# Shaping a minibinder for a PrcB family protein

How can a small helical protein satisfy a site made mostly of loops, where acidic side chains, exposed backbone and nonpolar groups all offer contacts? That is the problem posed by this target, a protease complex subunit PrcB family protein from Mesonia.

Target sequence: MKAALGIFILAFSLISCNTMQRTHITQDSLALVGAGNLYGNGEENLEPNTTVIRQSSEWEQIKRKMDAINATTSSFKGLPVNFENEMVLAIISDIKTTGGYAIDVLGVEEKDEEIIINYTMHRPEGVASTVMTQPYYVAKLPKRDKPVRFVKQK

Starting minibinder, 64 residues: DDDDIDKSAPEYRHHMIYIRQALRRIARGEATIDELIEDLEKLKRNPDYRVYVRAMLRLLRRLQ

Modelled complex:
């Protein structure tokens, strides 16, 4: 009886140590895949959206759309994405009437119930070219099953 | 002059894609008609879009 209680205490301590193996998500966990502007004048057929991609079929679909007019994803980094351990965040803006807009992720916060992605849109300062552009920001991070909430800052 | 708008031109299609997205944002309360007019005044400076933009600006200003 006393020896069995000692074994329980040791097993409990080992279990506690093992529960600390998963790395907490911070902004440093975010790996940029690609950020920039689409130049197809809307013909990529990408609606403005913030999304989390957890399946390779969805990932291949968005890449095909981004490449429909120009070879946008040819400059992407961190490929391939391993969807067993990773997921993709995609921020697709509305179409702008000038160049010089850029999406920037300001912070990533993992909470017990959700992950919060704080982002902003940098506006062009001064004279900008009069063209249609569609800003995008694509990054990957460790896979989590909890929801992701995108919060746009002013 | 906006007498005959060439709706087969790619620029017409591009302009209408932009307009559809902008109107959806306005309907969701994420933008205003005044903001759309400001952005169209910028786009009007591009001669490729000017005829389509002028026609749209006339329509939008009549709604105000």
């Amino acid at each position: 009886m006393k020896a069995a209680l000692g074994i329980f205490i040791l097993a409990f301590s080992l279990i506690s140590c093992n529960t600390m193996q998963r790395t907490h998500i911070t902004q440093d966990s975010l790996a940029l895949v690609g950020a920039g502007n689409l130049y197809g004048n809307g013909e990529e057929n990408l609606e403005p959206n913030t999304t989390v991609i957890r399946q390779s079929s969805e990932w291949e679909q968005i890449k095909r759309k981004m490449d429909a007019i120009n070879a946008t994803t040819s400059s992407f980094k961190g490929l391939p994405v391993n969807f067993e351990n990773e997921m993709v965040l995609a921020i697709i803006s509305d179409i702008k009437t000038t160049g010089g807009y850029a999406i920037d992720v300001l912070g990533v916060e993992e909470k017990d119930e959700e992950i919060i992605i704080n982002y902003t849109m940098h506006r062009p300062e001064g004279v900008a070219s009069t063209v249609m552009t569609q800003p995008y920001y694509v990054a990957k991070l460790p896979k989590r099953d909890k929801p992701v909430r995108f919060v746009k800052q002013k | 002059d906006d007498d005959d708008i060439d709706k087969s031109a790619p620029e017409y299609r591009h302009h209408m894609i932009y307009i559809r997205q902008a109107l959806r944002r306005i309907a969701r309360g994420e933008a205003t008609i005044d903001e759309l007019i400001e952005d169209l005044e910028k786009l009007k400076r591009n001669p490729d879009y000017r005829v389509y933009v002028r026609a749209m600006l006339r329509l939008l200003r009549r709604l105000q």

Initially, the binder's first helix forms salt bridges with target Glu43, Glu47 and Asp94, while its second helix and the following loop meet target Thr97, Thr130 and Met132. Each design modifies the reference, meaning the best design so far, and is compared with it. All structures, and all verdicts on binding, are computed rather than measured.

## 1. N46T

N46T: keep or toss? Toss; predicted binding is far worse. Binder Asn46, in the loop, hydrogen-bonds to the backbone of target Thr130. With threonine, no reliable complex emerges, perhaps because the shorter, branched side chain cannot reproduce that bond.

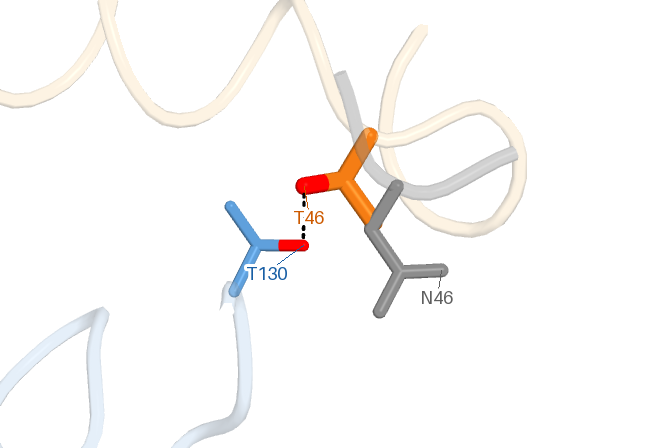
N46T beside target Thr130, with the old side chain gray, the new one orange and the target blue. Only one of the repeated predictions is pictured each time, with dashes for its possible hydrogen bonds; the discussion ignores those that don't recur across predictions.

## 2. L43F

Is complex formation favored or disfavored by L43F? Favored, in the prediction, and this becomes the reference. Binder Leu43, in helix 2, rests against target Thr97 and Met132. Phenylalanine also reaches Thr130 and Val131, and this broader fit seems to outweigh losing binder Tyr18's contact with Met132 and binder Asp39's backbone hydrogen bond to Thr97.

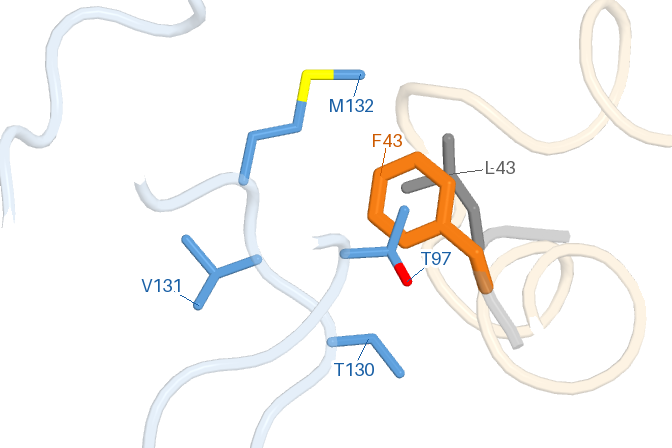
L43F with target Thr97, Thr130, Val131 and Met132.

## 3. V51P

Does V51P rate as positive, negative or null for predicted affinity? Null, most likely, so the reference stands. Neither residue at this helix 3 position makes lasting contact with the target. Proline often disrupts helices, but no penalty shows here.

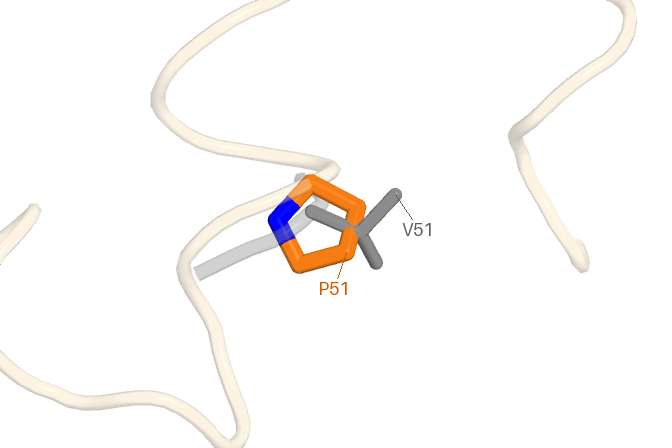
V51P, with no target residue near enough to draw.

## 4. H15F and M56E

Is the H15F, M56E variant predicted to be the better binder? Yes, and both replacements enter the reference. Binder His15 only grazes target Met132, whereas phenylalanine packs against it, and binder Tyr18 regains its contact there. Binder position 56 has no steady target contact before or after. Better nonpolar packing is a plausible cause, but neither replacement is tested alone.

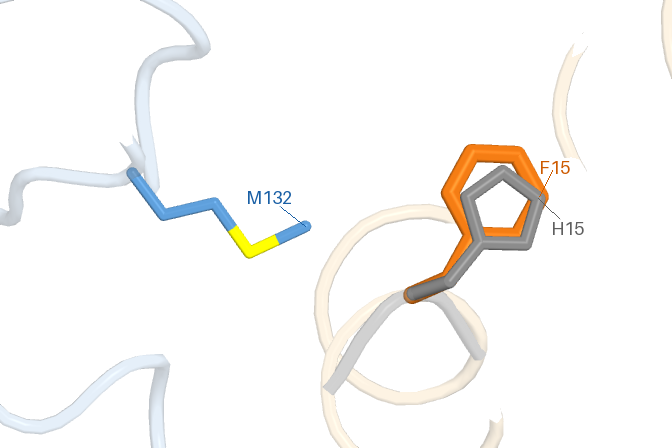
H15F beside target Met132.

## 5. I17M and R25A

Is I17M with R25A harmful or helpful? Harmful to predicted binding, apparently, so neither stays. Binder Met17 covers target Gly42 as isoleucine does, but Ala25 gives up arginine's packing and salt bridge with target Asp94. That loss is the likelier cause, even though binder Arg20 gains a bridge to target Glu47.

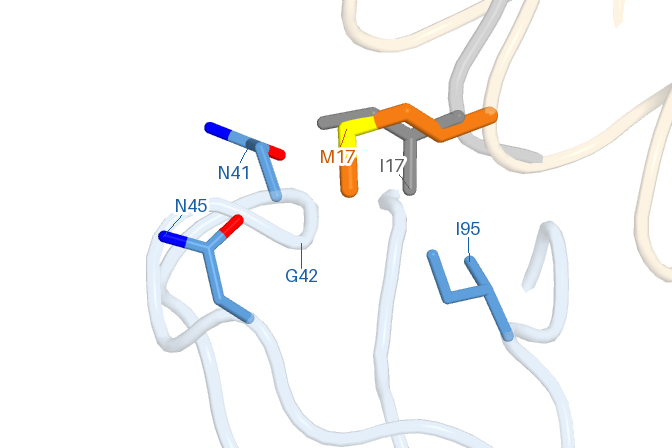
I17M with target Asn41, Gly42, Asn45 and Ile95.

## 6. R25K and F43Q

R25K with F43Q: keep or toss? Toss; modelled binding worsens greatly. Binder Lys25 preserves the bridge to target Asp94, though it newly approaches the like charge of target Lys96. Binder Gln43 retains only target Thr97 among the ring's partners, and binder His14 and Phe15 lose target Met132. The lost packing probably matters most.

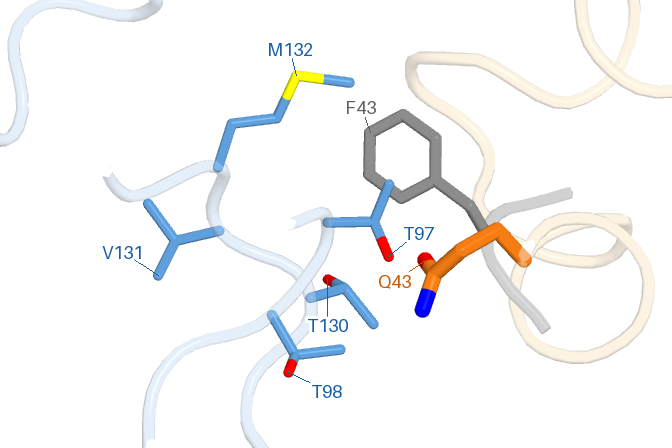
F43Q with target Thr97, Thr98, Thr130, Val131 and Met132.

## 7. F43L and E56M

Do F43L and E56M favor or disfavor complex formation? They are predicted to disfavor it, and both are dropped. Binder Leu43 misses target Thr130 and Val131, while binder His14 and Phe15 lose target Met132. Position 56 still makes no steady contact, which points toward the missing ring.

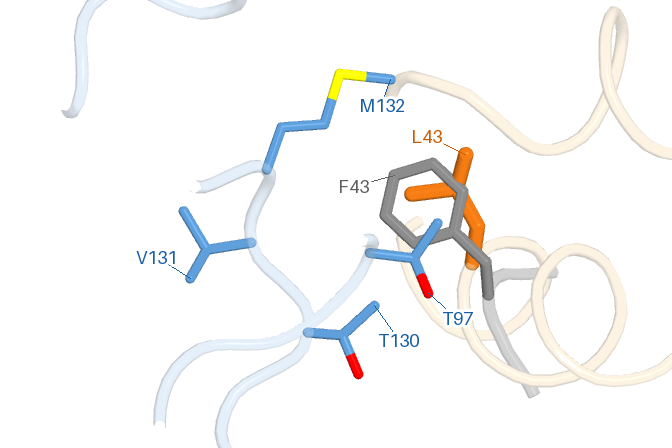
F43L with target Thr97, Thr130, Val131 and Met132.

## 8. R20K and F43L

Is R20K with F43L positive, negative or null for computed affinity? Negative, most likely, leaving the reference unchanged. Neither arginine nor lysine at binder position 20 holds the target steadily here. The packing losses seen with Leu43 in design 7 recur, agreeing with the advantage of phenylalanine isolated in design 2.

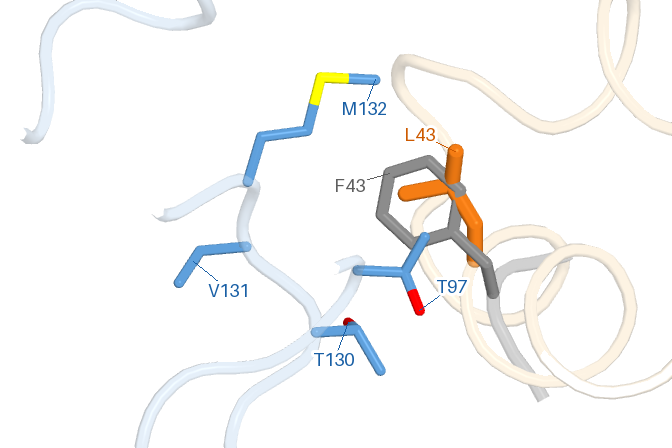
F43L beside target Thr97, Thr130, Val131 and Met132.

## 9. N46D

Is the N46D variant predicted to bind better? No, worse, so asparagine stays. Binder Asp46 touches and hydrogen-bonds to target Thr130, but the backbone bond is gone. Binder Phe43 also loses target Val131, and binder His14 loses target Met132. Aspartate lacks asparagine's side-chain hydrogen-bond donor, which may explain the altered fit.

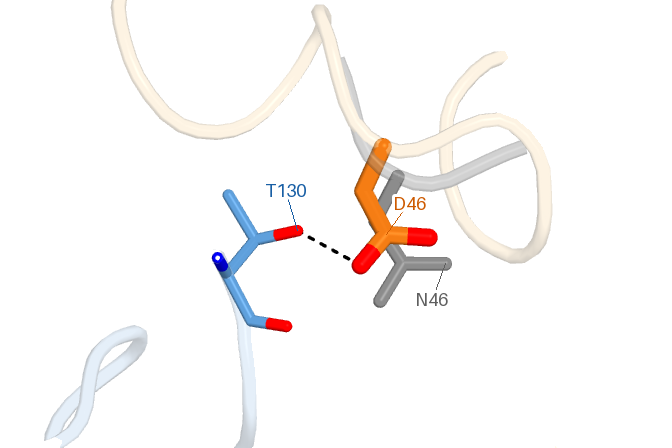
N46D beside target Thr130.

## 10. R13L and N46W

Are R13L and N46W together harmful or helpful? Very harmful, by prediction, and both are discarded. In the reference, binder Arg13 pairs with target Glu43, and binder Asn46 bonds to the backbone of target Thr130. The variant cannot be placed confidently; lost charge, tryptophan's bulk or both could be responsible.

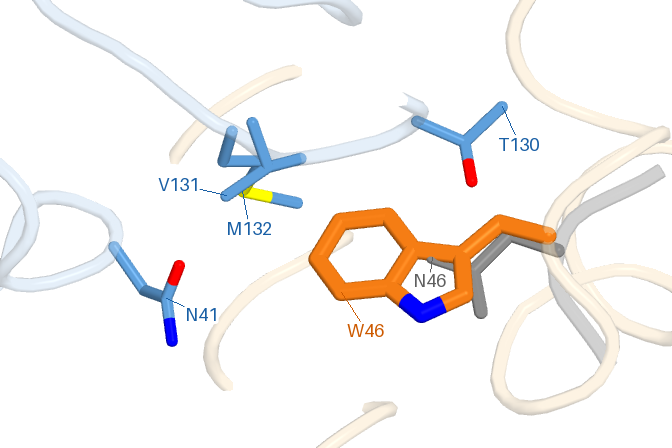
N46W with target Asn41, Thr130, Val131 and Met132.

## 11. I17S and R24Y

I17S with R24Y: keep or toss? Toss; binding is expected to weaken. Binder Ser17 loses isoleucine's packing against target Gly42 and merely brushes Ile95. Binder Tyr24 cannot replace arginine's salt bridge to target Glu47, although binder Arg20 picks one up. Either loss could contribute.

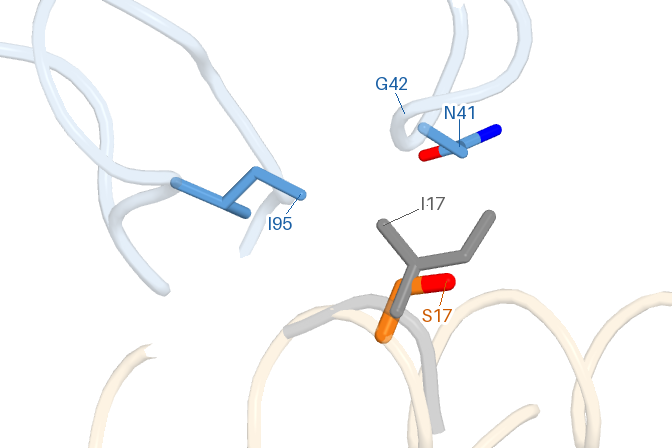
I17S with target Asn41, Gly42 and Ile95.

## 12. Y18M

Is complex formation favored or disfavored by Y18M? Neither; the prediction is about the same, and the reference retains tyrosine. Binder Met18 lies against target Ile95, Thr97 and Met132, just as Tyr18 does. Nonpolar bulk seems to matter more here than a ring or hydroxyl.

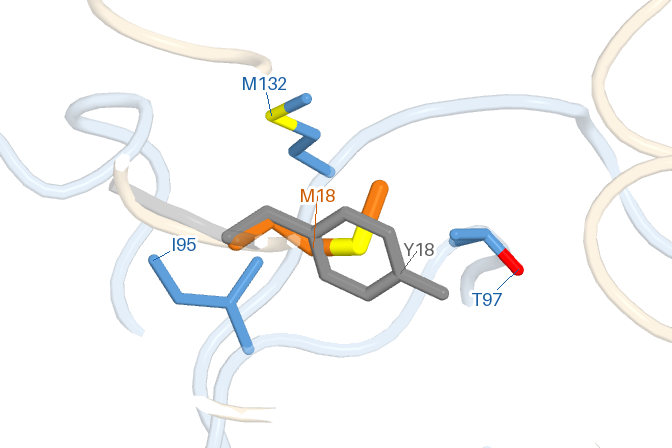
Y18M with target Ile95, Thr97 and Met132.

## 13. I17L and F43N

How does I17L with F43N rate for predicted affinity? Strongly negative, most likely, so neither is kept. No trustworthy bound structure remains to inspect. Leucine is a mild change from binder Ile17, which covers target Gly42, so suspicion falls on small, polar Asn43 replacing the binder's broadly packed ring.

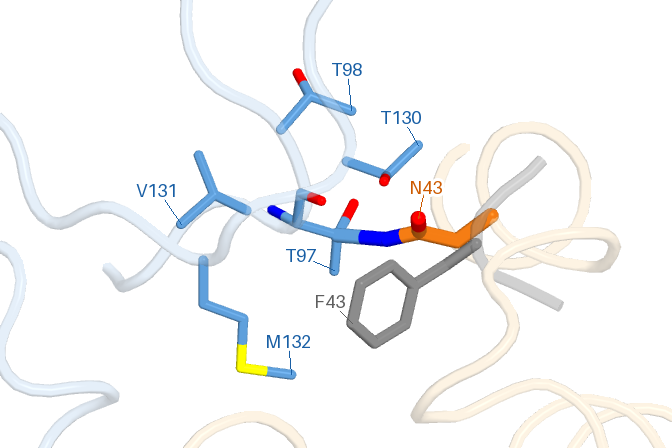
F43N with target Thr97, Thr98, Thr130, Val131 and Met132.

## 14. Y18D and R24K

Is the Y18D, R24K variant predicted to be the better binder? No, far worse, and it is set aside. Its placement is uncertain. Binder Lys24 could in principle preserve arginine's bridge to target Glu47, whereas Asp18 would bring charge against target Ile95 and Met132, where tyrosine packs. Burying that charge is probably costly.

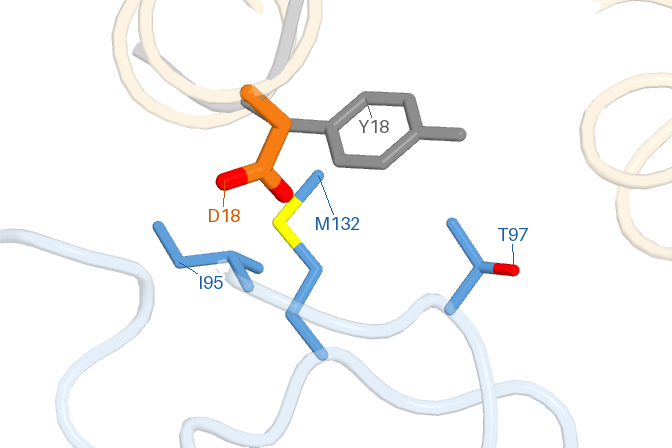
Y18D laid onto the reference's pose, with target Ile95, Thr97 and Met132.

## 15. Q21A and F43S

Is Q21A with F43S harmful or helpful? Severely harmful to modelled binding, so the reference holds. No convincing complex is found. Alanine removes the binder amide that bonds to the backbone of target Ile95, and serine removes the ring spanning target Thr97 and Met132. Their effects cannot be separated.

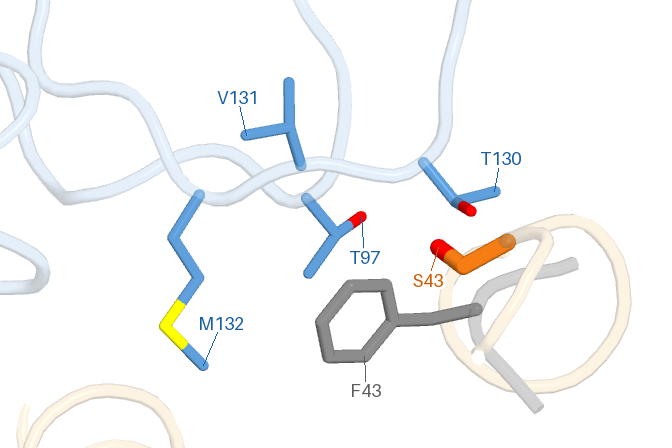
F43S laid onto the reference's pose, with target Thr97, Thr130, Val131 and Met132.

## 16. F15V and D39N

F15V with D39N: keep or toss? Keep; predicted binding improves, giving a new reference. Binder Val15 only skims target Met132, where phenylalanine packs, and Asn39, like aspartate, hardly meets target Thr97. These contacts do not explain the gain. A subtle repositioning might: binder Gln21 adds a hydrogen bond to the backbone of target Leu46 and binder Ile17 reaches target Glu43, although binder Tyr49 leaves Met132.

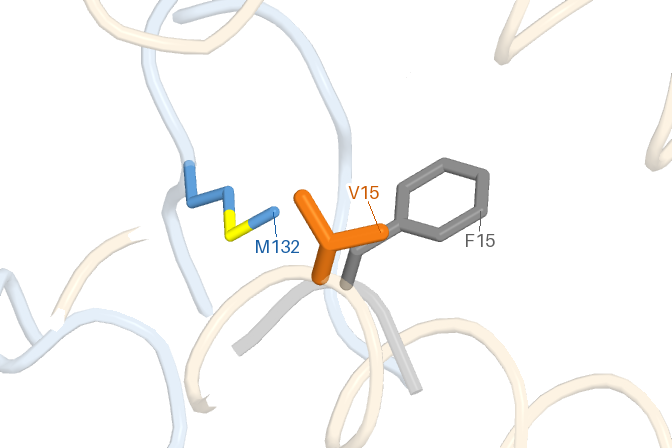
F15V beside target Met132.

## What this target wants

Design 16 is the best overall. It carries H15V, D39N, L43F and M56E relative to the start and is predicted to bind far better, with a confidently modelled interface.

Final sequence: DDDDIDKSAPEYRHVMIYIRQALRRIARGEATIDELIENLEKFKRNPDYRVYVRAELRLLRRLQ

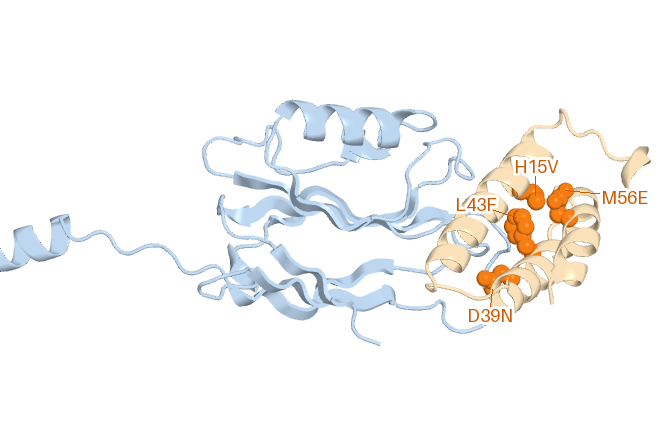
The final complex, with the target pale blue, the binder pale orange and side chains that differ from the start as orange spheres.

The predictions favor phenylalanine at binder position 43, covering target Thr97, Thr130, Val131 and Met132, and asparagine at 46, bonding to the Thr130 backbone. Binder position 18 accepts tyrosine or methionine against target Ile95 and Met132. Single replacements support each of these preferences.

Contacts and paired replacements suggest the rest. Binder arginines at 13, 24 and 25 complement target Glu43, Glu47 and Asp94, respectively. Binder His14 hydrogen-bonds to target Glu43, Ile17 supplies nonpolar cover for target Gly42, and Gln21 offers an amide to the target backbone. A large ring at binder position 15 appears dispensable.

The predictions disfavor smaller or polar residues at binder position 43, and threonine or aspartate at 46. Less certainly, they argue against tryptophan at 46, negative charge at 18, and removing the positive charges that face the target's acidic loops.